# Minibinder mutations against an Algiphilus metal-responsive regulator

The target is a heavy metal-responsive transcriptional regulator from Algiphilus. Its binding site is mostly helical, with a nonpolar patch and a cluster of arginines.

Target sequence: MPKATIGQIARASGVAVETIRYYERAGLLPTPARSAGGYRLFPDGTVARLHFIQRAKRLGFTLDEVQRLLSLADNRAASSAVRALAAEKLKGIEGRLRDLQRMRDALAALISDCDGQGSTAACPIIHALADNAHGTAVVDAPEATRPRT

Starting 70-residue minibinder: PSEEARRAIARRAEDLRRALRDGTPEEQEKAYDALARLLFDNNVPMEDDPEISALLRVYFDAVDARERAQ

Computed backbone of the complex, before any changes:
Amino acid sequence: MPKATIGQIARASGVAVETIRYYERAGLLPTPARSAGGYRLFPDGTVARLHFIQRAKRLGFTLDEVQRLLSLADNRAASSAVRALAAEKLKGIEGRLRDLQRMRDALAALISDCDGQGSTAACPIIHALADNAHGTAVVDAPEATRPRT
Amino acid sequence: PSEEARRAIARRAEDLRRALRDGTPEEQEKAYDALARLLFDNNVPMEDDPEISALLRVYFDAVDARERAQ
């Protein structure tokens, strides 16, 4: 179907109407035409573009990064430019993976030092956390990136 | 999303509520953009939060009303 209402696009893509409106205003979607009745009509290919945006979002690309990806694709830029952007994202992901591994190792060590006896007042896990209020880089960022759905 | 992200989203939602009540169109758009960027960057599906969905609907109704008046 060459043109579709925002409701039809939302159902076909699984993206909420309000999100489609946001993507339109942010320039991720072409400005839709208007019907004789004044409602938005989205061109063929809008659902595929929404799926592209959703897949990039699931991989952790920010709004600004998705804007760059779409601009490169729309302008038929060299694959090397897209590859470079993806490589920068991968490097960030690898850094976060290392940070999570450090967190795992630190927690495992604390658990290993605790025999599960006594009160929390004497707990080495509680004491280590109280003393290291700013001791790991993980404390600053990872709550925002932890469990993405 | 993290608890920190949830609190930040709640703050931006309240900012948008306030701007819709008392703010200029420019203030409303700034508040909207801040909220929407947080939702995107934290991978928050808007359909999973009826309060956020309703708030955004109010904003877009206001935008549509301004466009009709032009």

All structures and binding effects described here are computational predictions, not laboratory measurements. Each candidate carries two binder mutations and is compared with the parent sequence, the best design up to that point.

## F to Y at position 40, V to I at position 63

Binder F40, in helix 2, lies against target Y23, I53, K57, T62, L63 and V66; V63, in helix 3, touches target R25. The pair is predicted to be neutral. Y40 hydrogen-bonds to the target F61 backbone, perhaps offsetting lost contact with I53 and V66, while I63 only grazes the target.

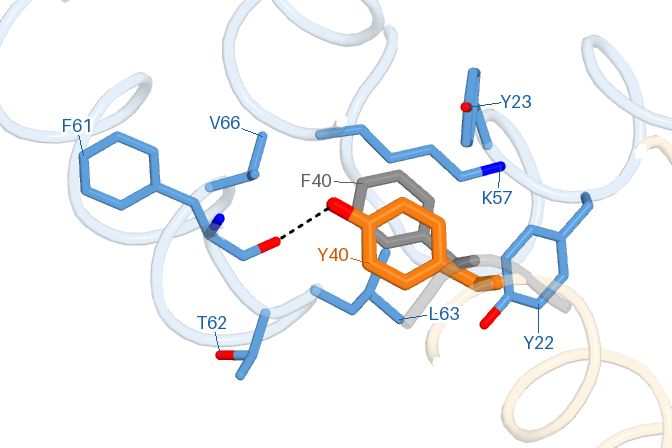
F to Y at position 40 near target Y23 and F61, with the old side chain gray, the new orange and target residues blue. The close-ups each come from a single predicted structure, whose polar contacts are dashed; the description keeps to bonds found in a majority of the models.

## R to K at position 37, F to D at position 60

Binder R37 touches target L63 and pairs with target D64; F60 rests against target E18, R21 and R25. The modelled interface improves, and this candidate becomes the parent sequence. In a shifted pose, K37 keeps the salt bridge and D60 pairs with target R25 and R40, which plausibly outweighs repulsion from target E24.

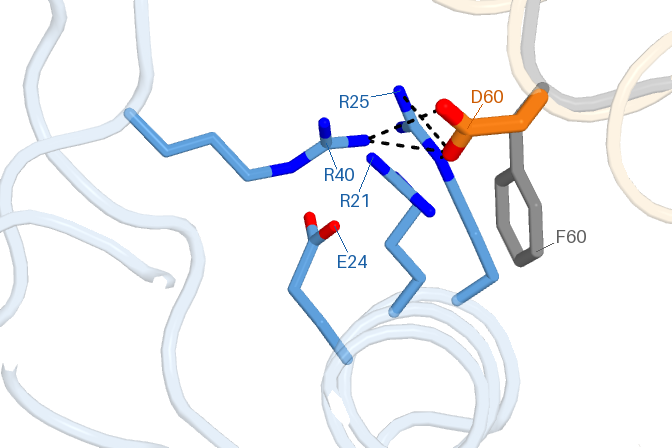
F to D at position 60 near target R25 and R40, with the old binder overlaid on the new pose.

## Y to F at position 32, D to M at position 33

Binder Y32 hydrogen-bonds to the target Y22 backbone and touches R25; binder D33 has no steady partner. This candidate is predicted to bind much more tightly and becomes the parent sequence. F32 contacts target Y22, R25 and A26, and M33 also meets A26, suggesting that this surface prefers nonpolar cover.

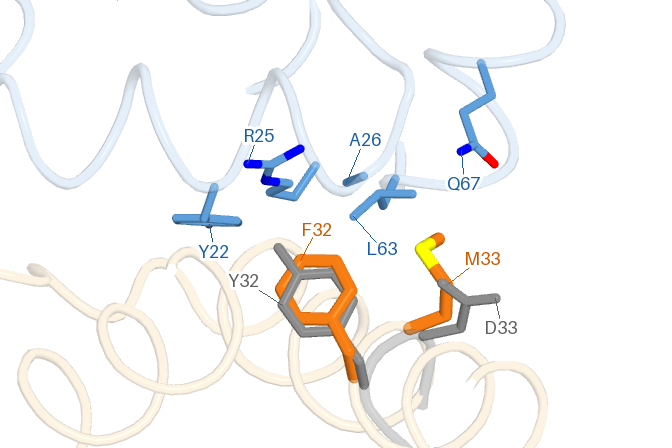
Y to F at position 32 and D to M at position 33 near target Y22, R25 and A26.

## F to R at position 32, F to Y at position 40

Binder F32 covers target Y22, R25 and A26, while F40 occupies the nonpolar patch. The result is computed to be strongly unfavorable. The pose shifts, with R32 and Y40 bonding to the backbones of target E18 and F61, respectively. Since Y40 is tolerated earlier, lost aromatic packing at position 32 is the likelier cause.

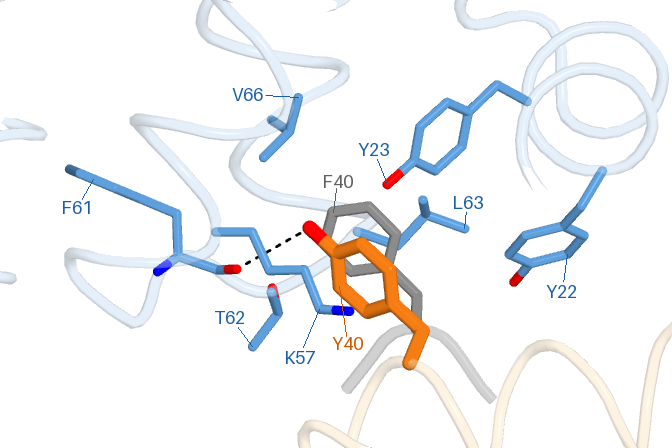
F to Y at position 40 near target Y23, F61 and L63.

## K to R at position 37, Y to A at position 59

Binder K37 pairs with target D64, and Y59 leans on target R25. The modelled interface deteriorates. R37 preserves the salt bridge, but A59 offers R25 only a backbone hydrogen bond, and binder D60 loses target R40. The tyrosine ring may help organize this region.

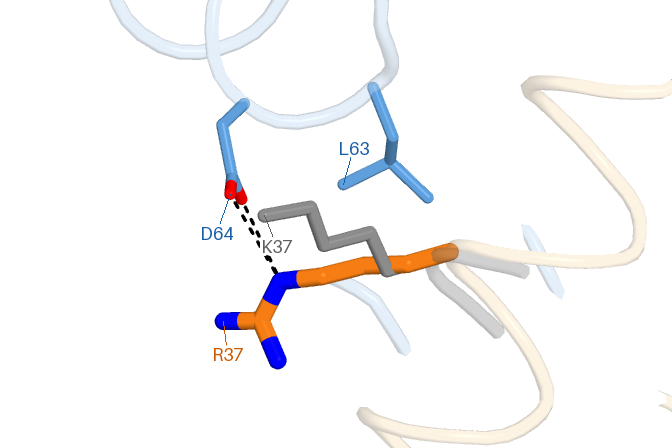
K to R at position 37 beside target L63 and D64.

## Y to N at position 59, D to T at position 64

Binder Y59 contacts target R25, and binder D64 forms salt bridges with target R25 and R34. Predicted binding is much weaker. The pose shifts and neither new residue finds a steady partner, consistent with a need to engage these arginines.

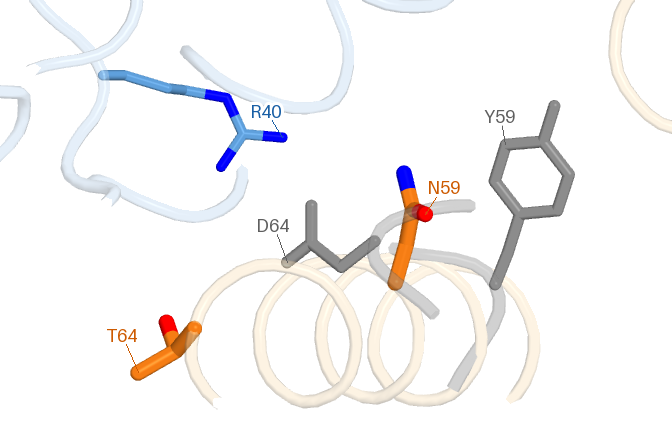
Y to N at position 59 and D to T at position 64 with target R40, the old binder overlaid on the new pose.

## K to R at position 37, M to V at position 46

Binder K37 pairs with target D64, while loop residue M46 touches target Y22. The mutations are predicted to be beneficial, and both enter the parent sequence. R37 keeps the same partner, V46 reaches target E18 and Y22, and binder E47 gains target A16. The shorter, branched valine may seat the loop better.

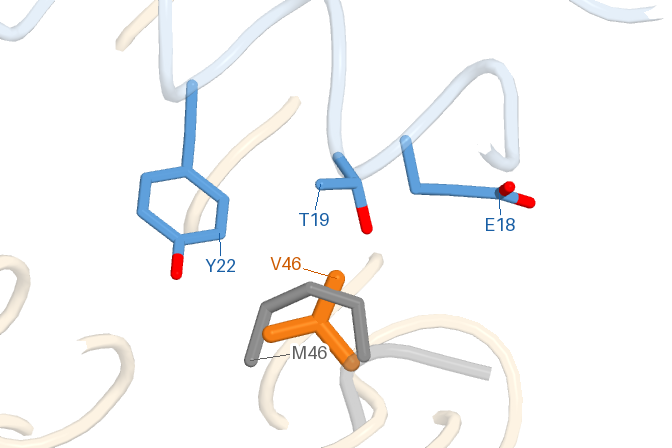
M to V at position 46 near target E18, T19 and Y22.

## D to Y at position 41, E to Y at position 67

Binder D41 touches target T62 and hydrogen-bonds to the L63 backbone; binder E67 pairs with target R25. Predicted binding is essentially unchanged. Both tyrosines merely brush the target, so the original polar contacts appear dispensable.

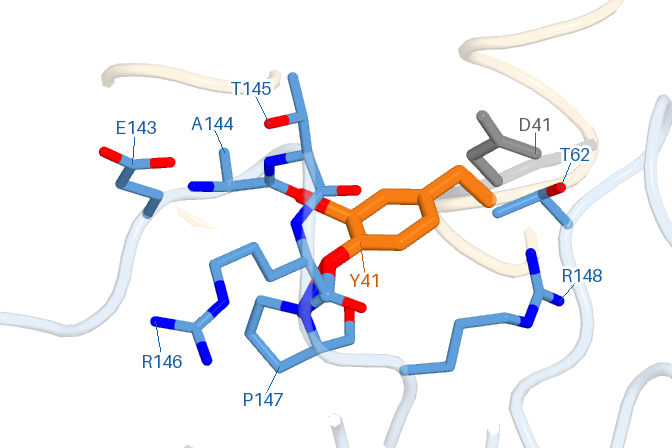
D to Y at position 41 near target T62 and residues E143 to R148.

## R to S at position 37, R to Q at position 57

Binder R37 pairs with target D64, whereas R57 lies against the like-charged target R21. The computed effect is neutral. S37 gives up the salt bridge and Q57 hydrogen-bonds to R21, so the changes may cancel or may both matter little.

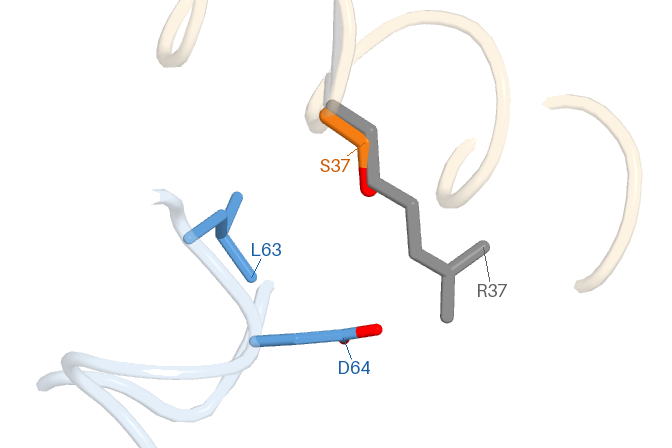
R to S at position 37 beside target L63 and D64.

## R to E at position 37, R to Q at position 57

The same binder arginines face target D64 and R21. The modelled interface holds steady. E37 touches target L63, and Q57 again bonds to target R21. Tolerance of charge reversal suggests that the salt bridge at position 37 contributes little.

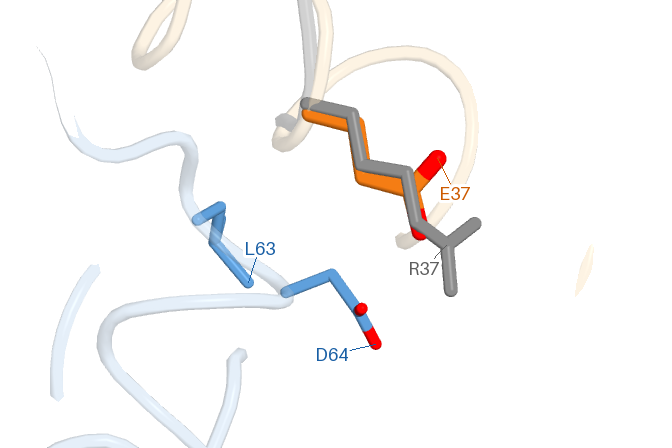
R to E at position 37 beside target L63 and D64.

## P to N at position 45, A to V at position 62

Neither binder P45, in the loop, nor A62, in helix 3, steadily contacts the target. The mutations are predicted to be neutral. Their replacements also lack partners, which probably explains the result.

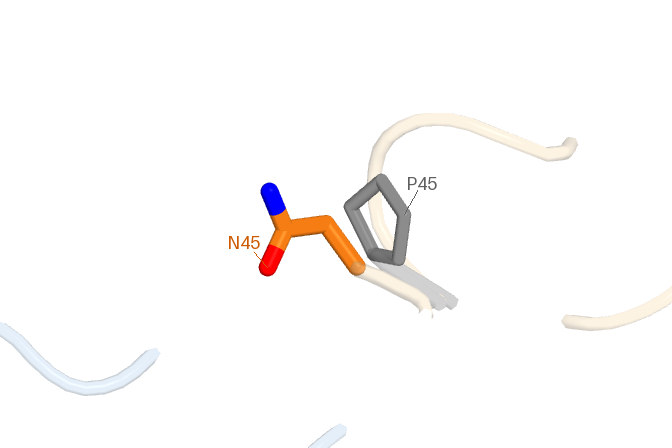
P to N at position 45, with no target residue close enough to draw.

## M to D at position 33, F to D at position 40

Binder M33 touches target A26, and F40 fills the patch around target Y23 and L63. The pair is predicted to be severely deleterious. No reliable pose emerges, so new contacts cannot be assigned, but burying carboxylates against nonpolar surfaces is probably costly.

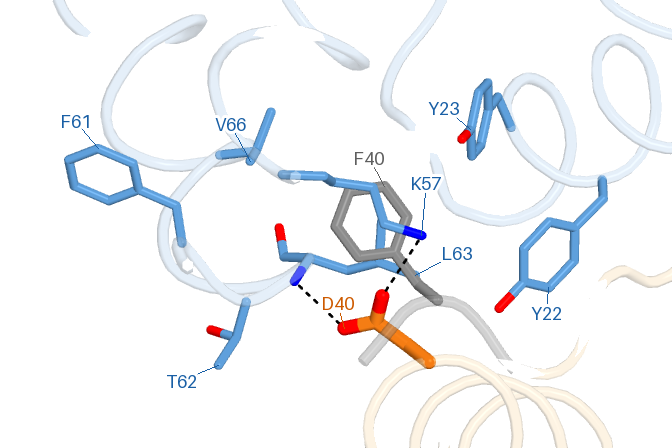
F to D at position 40 with target Y23, L63 and V66.

## N to W at position 43, R to W at position 57

Binder N43 and R57 touch target K57 and R21, respectively. Computed binding stays about the same. Each tryptophan keeps its predecessor's partner, suggesting room for bulk but little reward for it.

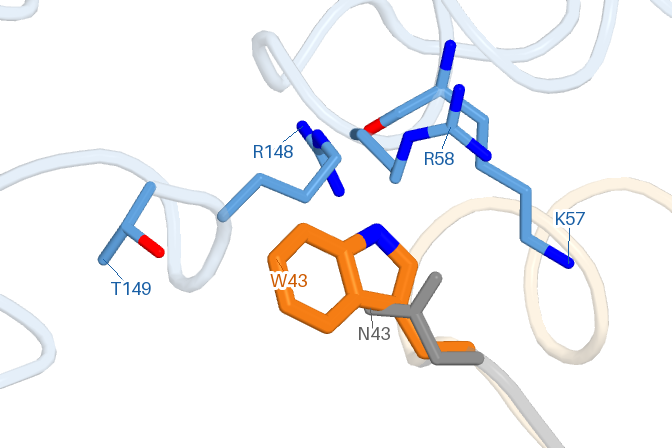
N to W at position 43 near target K57 and R58.

## S to P at position 53, D to M at position 60

Binder S53 grazes target E18, while D60 pairs with target R25 and R40. This candidate is predicted to bind more weakly. P53 remains peripheral, and M60 contacts target R21, Y22 and R25 without salt bridges. Lost charge pairing, proline strain in helix 3, or both may be responsible.

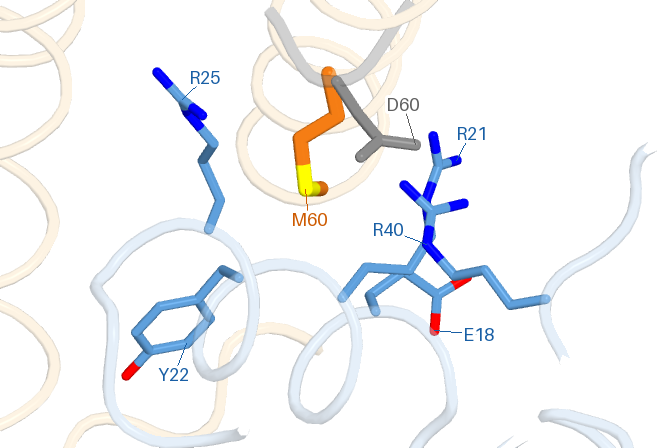
D to M at position 60 near target R21, R25 and R40.

## F to Y at position 32, D to I at position 60

Binder F32 covers target Y22, R25 and A26; D60 engages target R25 and R40. The modelled interface deteriorates sharply. Y32 bonds to the target Y22 backbone but loses A26, and I60 rests against target R21 and R25. Reduced packing and lost charge pairing plausibly add up.

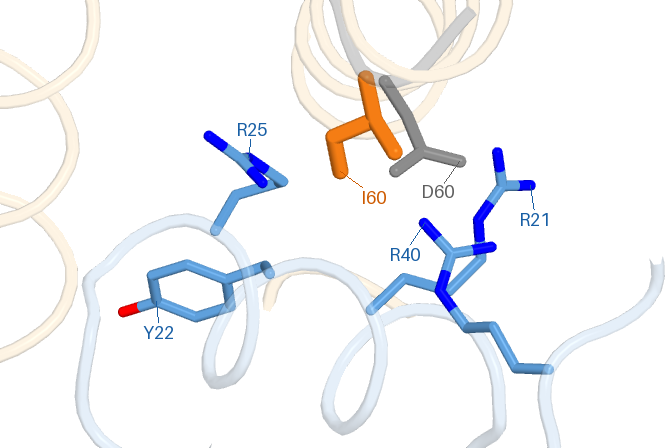
D to I at position 60 near target R21, R25 and R40.

## F to H at position 40, V to E at position 46

Binder F40 sits in the nonpolar patch, and V46 touches target E18 and Y22. The combination is computed to be highly unfavorable. H40 hydrogen-bonds to target Y23 and the F61 backbone but loses L28, I53 and V66; binder E46 bonds to target T19. These polar contacts apparently cannot replace hydrophobic burial.

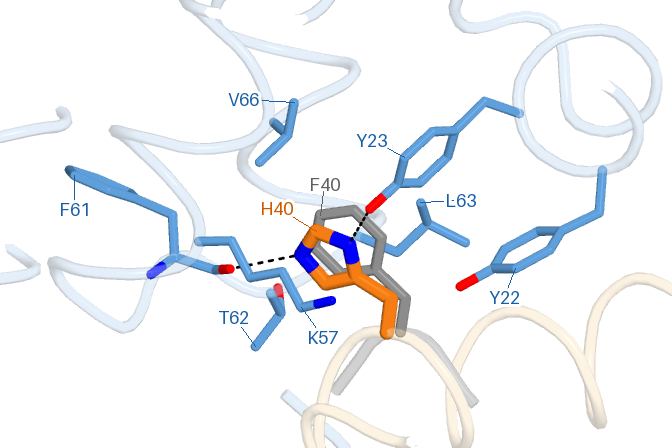
F to H at position 40 near target Y23, F61 and V66.

## S to N at position 53, R to E at position 57

Binder S53 skims target E18, and R57 adjoins target R21. No appreciable change in binding is predicted. N53 contacts target E18 and E57 forms a salt bridge with target R21; the contacts do not explain the lack of benefit.

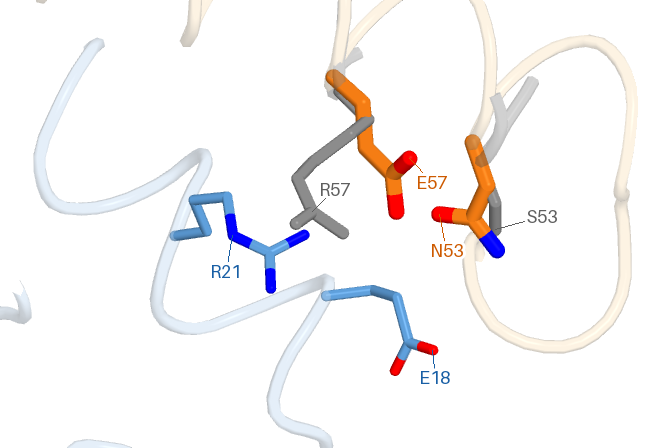
S to N at position 53 and R to E at position 57 near target E18 and R21.

## Final design and target preferences

The best design is predicted to bind much more tightly than the start, with a confidently modelled interface. It carries F32, M33, V46 and D60, with position 37 back at arginine.

Final sequence: PSEEARRAIARRAEDLRRALRDGTPEEQEKAFMALARLLFDNNVPVEDDPEISALLRVYDDAVDARERAQ

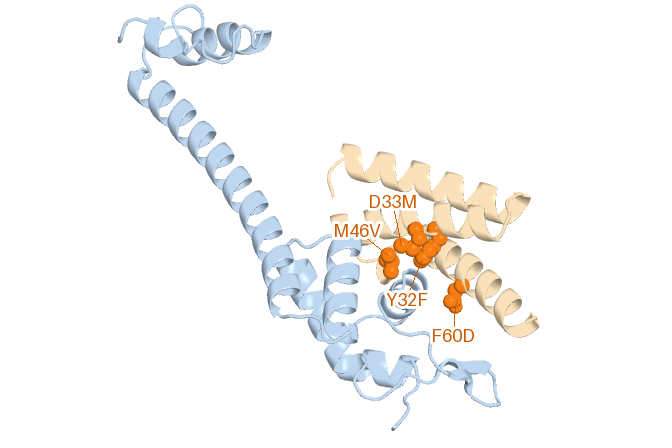
The final complex, with the target pale blue, the binder pale orange and side chains differing from the start as orange spheres.

Because the mutations come in pairs, individual roles are inferred. On binder helix 2, the predictions favor a large aromatic residue at position 40 for the nonpolar patch, with phenylalanine reaching more of it than tyrosine, and nonpolar F32 and M33 near target A26. In the loop, they favor compact, nonpolar V46. On helix 3, they favor Y59 and acidic residues at positions 60 and 64, facing target R25, R34 and R40.

Binder positions 37 and 57 tolerate varied chemistry, including charge reversal. The predictions argue against aspartate or histidine at 40, arginine or tyrosine at 32, aspartate at 33, loss of the ring at 59, and loss of negative charge at 60 or 64.